The binder covered a mostly helical patch on the host attachment protein from Alphaproteobacteria, where an exposed alanine and leucine lay among asparagines and charged side chains. All structures and outcomes described here were computed, and no binding measurement contributed to them.

Target sequence: MKPTRSWIVVADGAQARILENQGPGKGLIPLPEKEMQQTLRPSRDIDADRPGRSHDRVGPGRHAVEPPTDAHREEKRRFAEELANRLNAAALNHSYDRLILVAPAKTLGDLRQALSKEAAAKIDGELSKDLTSFSDHDLPGHLGSVIAL

Starting minibinder, 70 residues: PSEEELVEMFIRLLEENSSDDELIEVLQMLKEAGLSVEEIYLRIIKALKDPKYKEKVQSVFQKFVKELNQ

Structure prediction before any mutation:
């Protein structure tokens, strides 16, 4: 009998890790080959590419289009889409039975929009937090609300 | 045909609304060329220009994997 395999995806808009749990008391097994990262440009470099930005704001009206609150929004969305594509592929291969998503709310939303129906049906928990800075050793202490390790 | 030509053939057949059997034949050729199911899927998704076909790609791959596991 094969154990039930849960994948815990710990991500934000720039990095992602996947760890496997094979049942209660079995802890977390890192899958380092599934790790993803990207480098985001400094926000000022993105704003400098857009003509007519805040430095040119003049006139009586104060209704100029506001810049996005997160200049990296599209890059983060595309990163989540790439992660979801990998999770969709792994679901086809039956690589996991259950999926636990741990990411900021906007990344969770991007993942849900890009996950296949098959992969989404395996979601067993979500945690709206950025835990990407925690080591594999420290992660279990933060996951009690979504999985028994 | 090269792996790239087979991926482009799959995309063309998909956009032409070809049968699942025709689509699966191309996937079999890619598998016989040595690619894993995951590698084939990711290459096709990367080459796909119109996201409306993602669900169809997923469903065709589910059939393909089922046939491989017989």
């Amino acid at each position: 009998m094969k154990p039930t395999r849960s994948w815990i995806v710990v991500a934000d808009g720039a990095q992602a890790r996947i760890l496997e749990n094979q049942g209660p008391g079995k802890g977390l097994i890192p899958l380092p080959e599934k790790e993803m990262q990207q480098t985001l440009r400094p926000s000022r470099d993105i704003d400098a590419d857009r003509p007519g930005r805040s430095h040119d704001r003049v006139g009586p009206g104060r209704h100029a289009v506001e810049p996005p609150t997160d200049a990296h929004r599209e890059e983060k969305r595309r990163f989540a889409e790439e992660l979801a594509n990998r999770l969709n592929a792994a679901a086809l291969n039956h690589s996991y039975d259950r999926l636990i998503l741990v990411a900021p709310a906007k990344t969770l939303g991007d993942l849900r929009q890009a996950l296949s129906k098959e992969a989404a049906a395996k979601i067993d928990g979500e945690l709206s937090k950025d835990l990407t800075s925690f080591s594999d050793h420290d992660l279990p202490g933060h996951l009690g609300s979504v999985i028994a390790l | 045909p090269s792996e790239e030509e087979l991926v482009e053939m799959f995309i063309r057949l998909l956009e032409e609304n070809s049968s699942d059997d025709e689509l699966i034949e191309v996937l079999q050729m890619l598998k016989e060329a040595g690619l894993s199911v995951e590698e084939i899927y990711l290459r096709i998704i990367k080459a796909l220009k119109d996201p409306k076909y993602k669900e169809k790609v997923q469903s065709v791959f589910q059939k393909f994997v089922k046939e491989l596991n017989q």

On the binder's third helix, Glu38 formed a salt bridge with target Lys34, while Tyr41, Leu42 and Ile45 lay along the target helix from Asn85 to Leu92. On its fourth, Gln58, Phe61 and Gln62 gathered around target Leu92, and Lys54 hydrogen-bonded to target Asn85. This was the first working design, meaning the best so far, on which new mutations were made.

Versus the working design, Glu38Ile + Val65Ile was predicted to bind far worse. Ile38 still rested on target Ala89 and Asn93 but could not pair with Lys34. Ile65 made firmer contact with target Leu92, apparently too little to compensate.

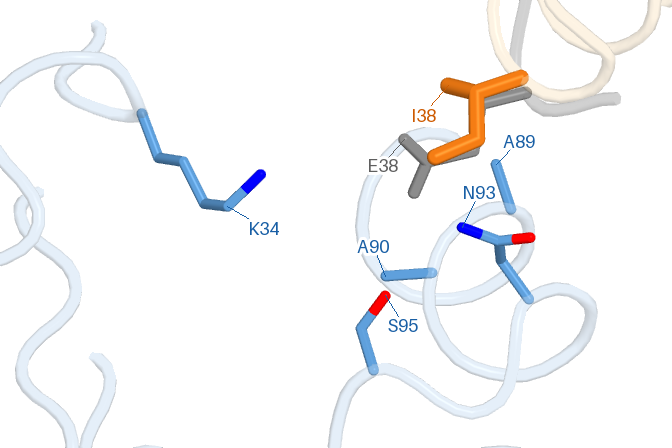
Glu38Ile near target Lys34, Ala89 and Asn93, with the old side chain gray, the new one orange and target residues blue. Each close-up shows one of several predicted models, with close polar atoms joined by dashes; the text goes by what most predictions agree on, which may be fewer bonds.

With Glu32Arg + Gln62Val applied, predicted binding was enhanced, and both mutations were kept. Position 32, on the second helix, had no lasting target contact before or after. Val62 leaned on target Glu118, giving up the glutamine's hydrogen bond to it and its contact with Leu92. The binder's Ile45 and Gln58 also lost some packing, so the contacts did not explain the gain.

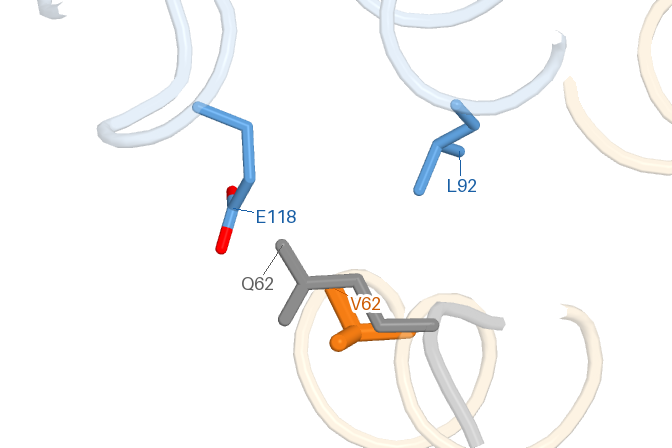
Gln62Val beside target Leu92 and Glu118.

In the case of Val37Glu + Lys54Leu, modelled binding suffered badly, and the binder could not be placed reliably. Leucine could not supply Lys54's hydrogen bond to target Asn85, and glutamate put a charge where Val37 had grazed target Asn93. Either might have been responsible.

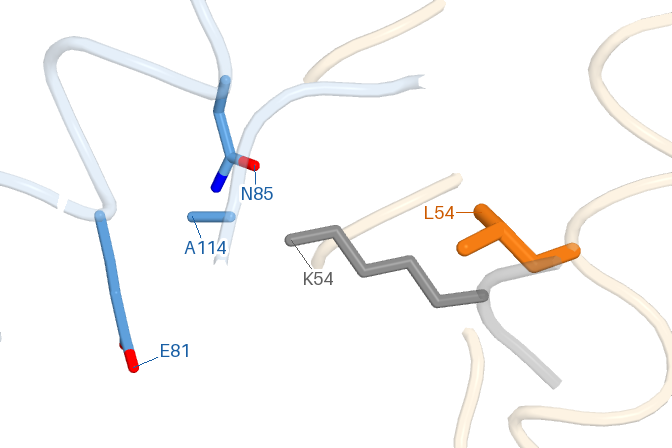
Lys54Leu with target Glu81, Asn85 and Ala114.

With Ile45Tyr + Gln58Thr in place, computed binding was much weaker than for the working design, with no dependable bound arrangement. Tyrosine may have been too bulky beside target Asn85, and threonine too short to reproduce Gln58's contact with target Ser116 and hydrogen bond to Glu118.

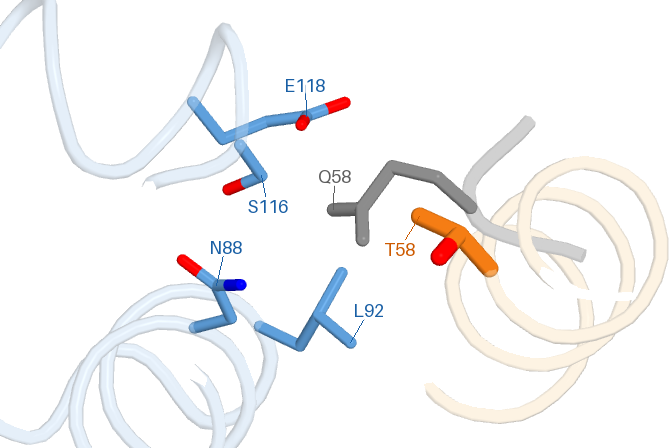
Gln58Thr with target Leu92, Ser116 and Glu118.

As a result of Leu42Val + Ile45Val, much predicted affinity was lost. Leu42 had nestled against target Asn85, Arg86 and Ala89, which the shorter valine only brushed. Position 45 remained marginal, and Val62 left target Glu118. Leucine's reach at 42 probably mattered.

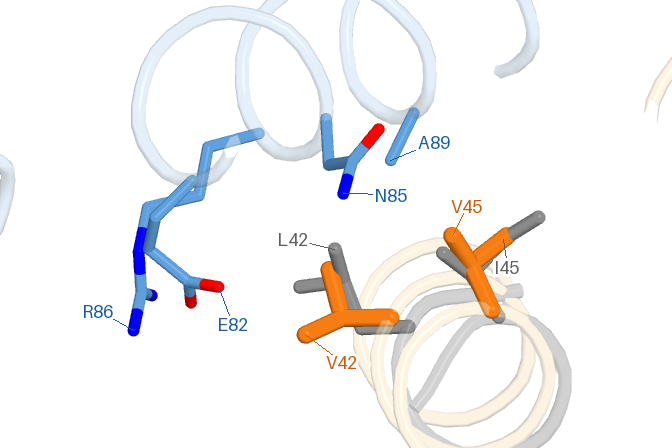
Leu42Val + Ile45Val facing target Asn85, Arg86 and Ala89.

For the Glu38Leu + Ile45Gln design, binding was expected to be far weaker than the working design's. No convincing complex emerged. Leucine removed the charge that had paired with target Lys34, a likelier cause than the change to Ile45, which had only skimmed target Asn85.

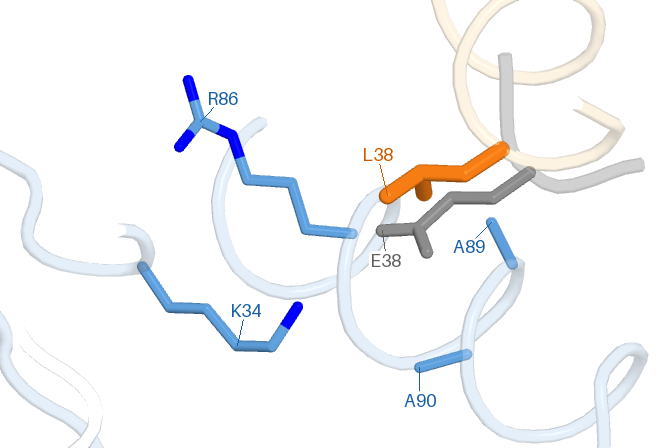
Glu38Leu near target Lys34, Arg86 and Ala89.

Against the working design, Glu55Arg + Gln58Arg was modelled to bind much worse. Arg58 stayed on target Ser116 and formed a salt bridge with Glu118, but Arg55 brought a positive charge close to target Lys117. Lys54 traded target Asn85 for a salt bridge with Glu81, and binder Val62 lost its packing. Repulsion and rearrangement may have outweighed the new charge pairs.

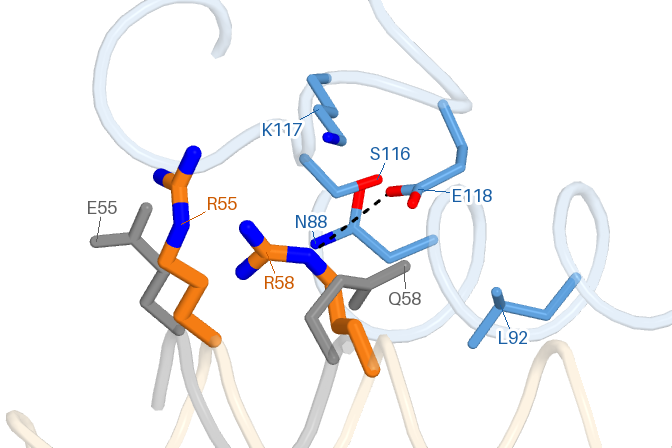
Glu55Arg + Gln58Arg with target Ser116, Lys117 and Glu118.

With Lys54Ala + Asn69His applied, computed binding was reduced. Ala54 had no persistent target contact, while His69, like the asparagine, hardly reached target His94. The missing hydrogen bond from Lys54 to target Asn85 was the more plausible cause.

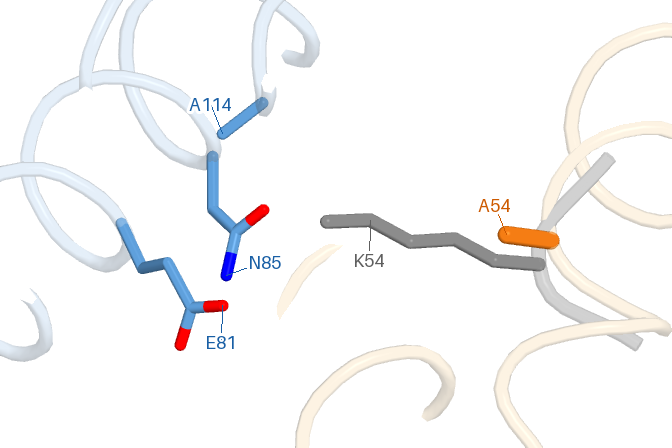
Lys54Ala with target Glu81, Asn85 and Ala114.

As for Glu38Phe + Phe61Gln, predicted binding suffered heavily, and the binder's position became uncertain. The pair removed both the partner of target Lys34 and the ring covering target Leu92, a nonpolar side chain that glutamine would probably suit less well.

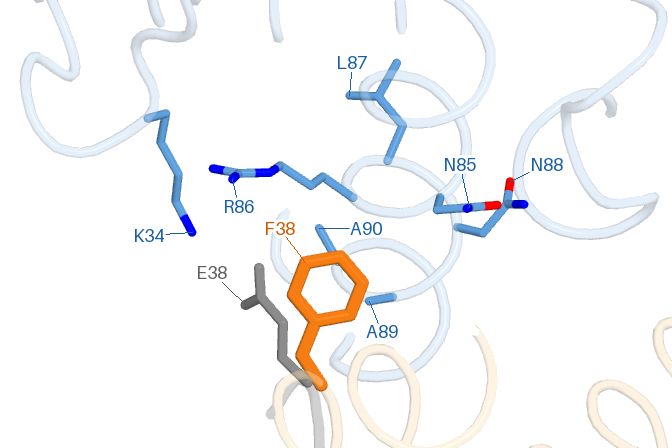
Glu38Phe laid onto the earlier design's pose, near target Lys34, Arg86 and Ala89.

With Glu38Met + Leu42Phe in place, modelled binding was far weaker, again without a trustworthy placement. Methionine could not keep the salt bridge to target Lys34, and a rigid ring may have overfilled Leu42's place against target Asn85, Arg86 and Ala89.

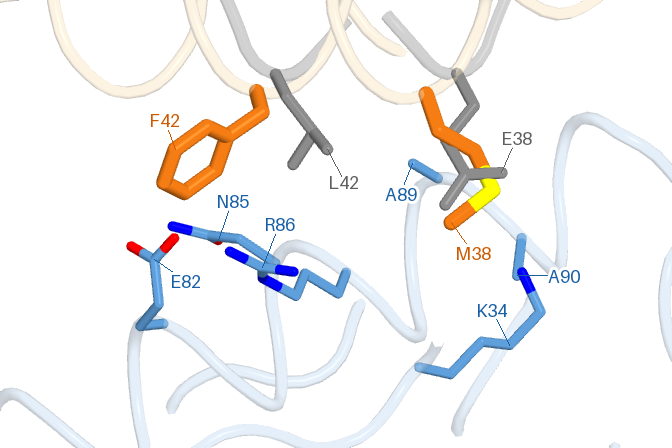
Glu38Met + Leu42Phe with target Lys34, Asn85, Arg86 and Ala89.

Through Gln58Asn + Val62Ala, predicted affinity was gained, and this became the working design. The smaller residues still met target Ser116 and Glu118 respectively, although Gln58's hydrogen bond was gone. Elsewhere, Tyr41 gained a hydrogen bond to target Asn88, Lys54 gained one to the backbone of target Ala114, and Val65 settled onto target Leu92. Less bulk may have let the helices seat better.

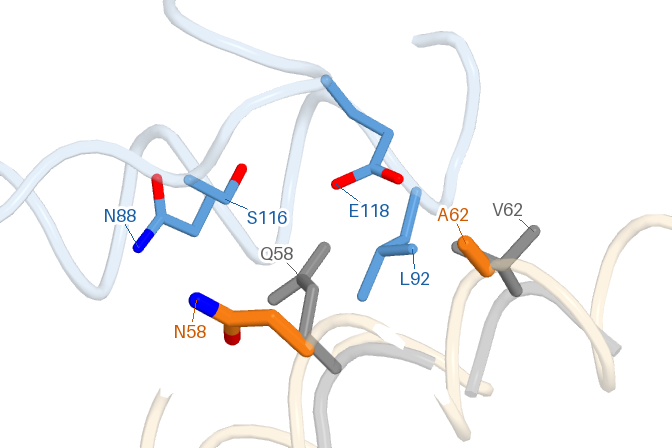
Gln58Asn + Val62Ala facing target Leu92, Ser116 and Glu118.

For Glu38Leu + Ala62Leu, the expectation was much weaker binding than the working design's, and no reliable complex was found. The salt bridge to target Lys34 was no longer possible, and leucine added nonpolar bulk where Ala62 had met target Glu118.

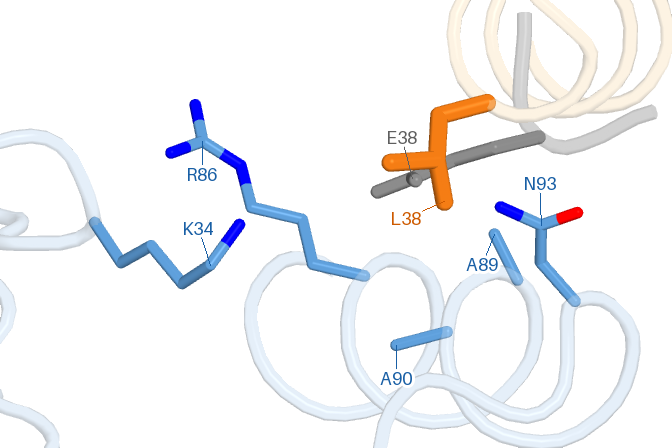
Glu38Leu with target Lys34, Ala89 and Asn93.

Compared with the working design, Lys54Met + Asn58Thr was predicted to bind far worse. Met54 lost the hydrogen bonds to target Asn85 and Ala114, suggesting that length could not substitute for lysine's amino group. Thr58 left target Ser116 and merely grazed Leu92. Elsewhere on the binder, Tyr41's hydrogen bond and Phe61's packing disappeared, while Val37 and Glu38 made new contacts.

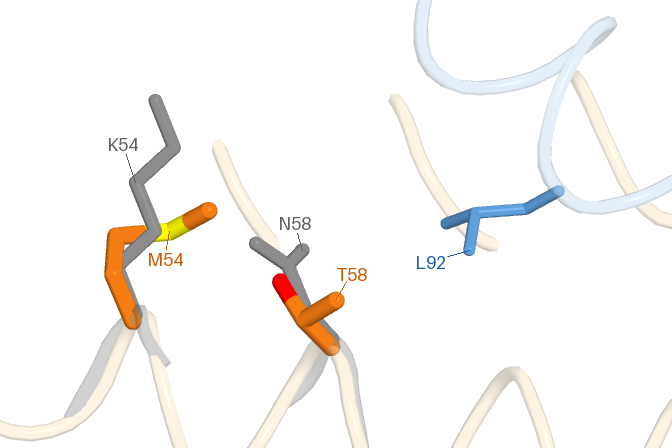
Lys54Met + Asn58Thr near target Leu92, with the old binder laid onto the new pose.

With Glu38Met + Leu42Tyr applied, modelled binding was sharply reduced, and the binder had no well-defined position. Methionine left target Lys34 without its acidic partner, and tyrosine, like phenylalanine earlier, may have been too large for the space Leu42 had occupied.

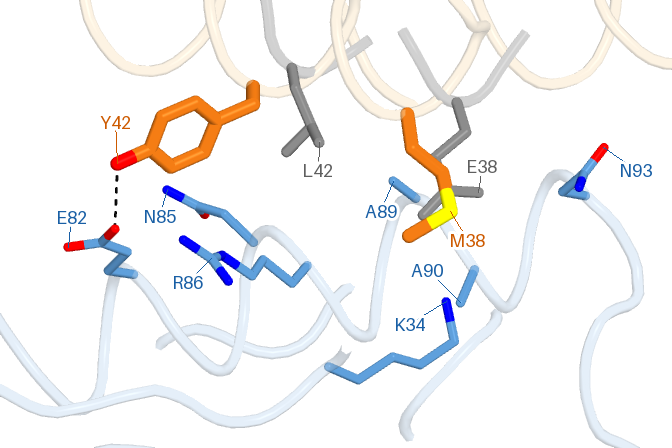
Glu38Met + Leu42Tyr with target Lys34, Asn85, Arg86 and Ala89.

In the case of Glu38Met + Phe61Tyr, computed binding suffered severely. Met38 lay on target Ala89 and Ala90 without a salt bridge. Tyr61 kept hold of target Leu92 and added a hydrogen bond to Asn93, but the binder's Tyr41, Leu42 and Lys54 each lost an interaction, suggesting a poorer fit overall.

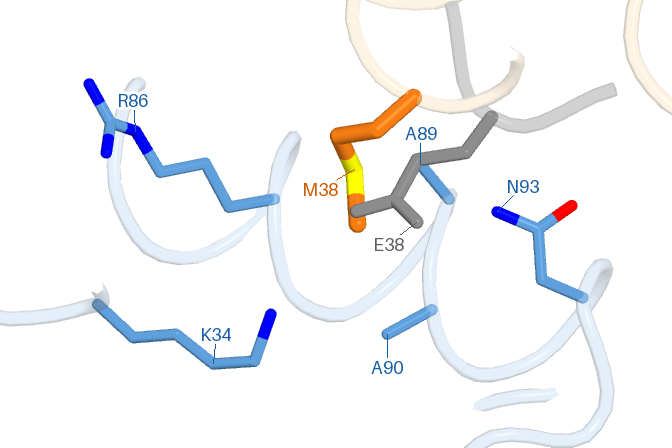
Glu38Met near target Lys34, Ala89 and Ala90.

With Glu38Trp + Tyr41Met in place, predicted binding was much weaker than for the working design, and the bound arrangement was unresolved. Tryptophan could not form the salt bridge to target Lys34. Tyr41 had spanned target Asn85, Asn88, Ala89 and Leu92, and methionine offered neither its broad ring nor its hydroxyl for bonding to Asn88.

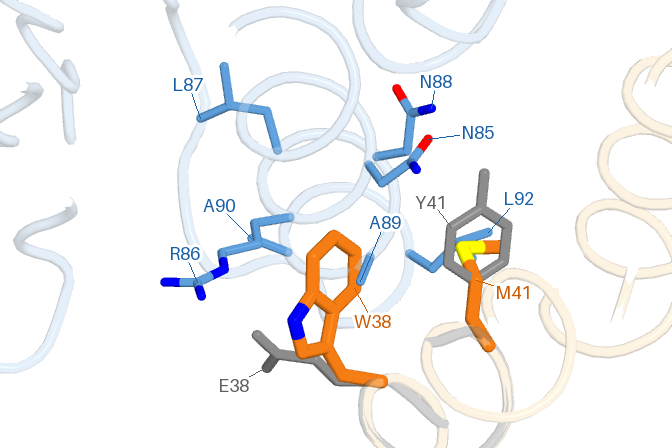
Glu38Trp + Tyr41Met laid onto the earlier design's pose, near target Asn85, Asn88, Ala89 and Leu92.

As a result of Glu38Phe + Lys54Asn, a great deal of modelled affinity was lost. Phe38 spread across target Ala89, Ala90 and Asn93 but gave up the salt bridge, and the shorter Asn54 no longer reached target Asn85 or Ala114. Extra packing apparently could not replace these polar links.

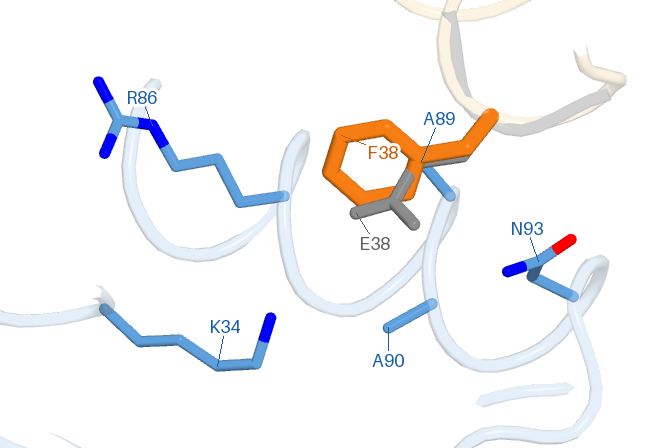
Glu38Phe with target Lys34, Ala89, Ala90 and Asn93.

For Arg32Gly + Val65Ala, binding was expected to be stronger than the working design's, and both mutations were kept. Position 32 still had no lasting target contact, and Ala65 only brushed target Leu92, where valine had sat firmly. The contacts at these two positions did not account for the gain.

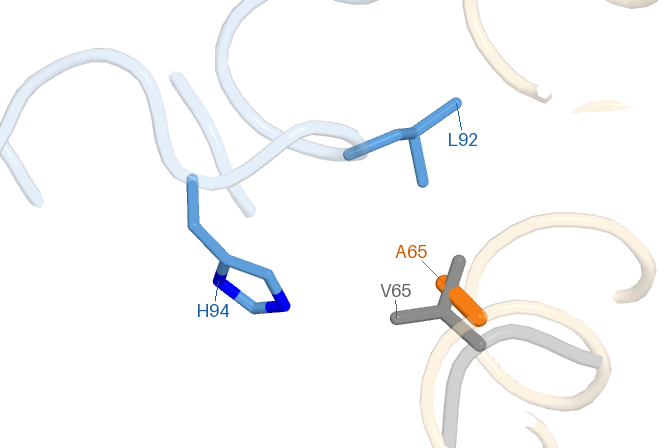
Val65Ala beside target Leu92 and His94.

That design was the best overall and was predicted to bind far better than the start, from which it differed by Glu32Gly + Gln58Asn + Gln62Ala + Val65Ala. In its confidently modelled interface, Val37 also met target Leu92, Ile45 rested on target Asn85, and Asn69 hydrogen-bonded to target His94.

Final sequence: PSEEELVEMFIRLLEENSSDDELIEVLQMLKGAGLSVEEIYLRIIKALKDPKYKEKVNSVFAKFAKELNQ

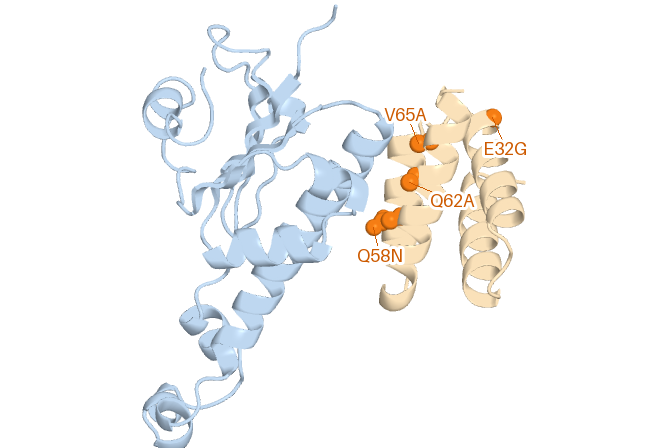
The whole final complex, with the target pale blue, the binder pale orange and side chains that differ from the start as orange spheres.

The predictions favored a binder that covered target Ala89 and Leu92 with tyrosine at 41, leucine at 42 and phenylalanine at 61, flanked by two polar anchors: glutamate at 38 for target Lys34, and lysine at 54 for target Asn85 and the Ala114 backbone. Along the fourth helix they preferred compact side chains, with asparagine at 58 and alanine at 62 and 65. They disfavored nonpolar replacements at 38, loss of the lysine at 54, smaller or aromatic residues at 42, threonine at 58, and positive charge near target Lys117. Because every design changed two residues at once, each single-position preference remained an inference.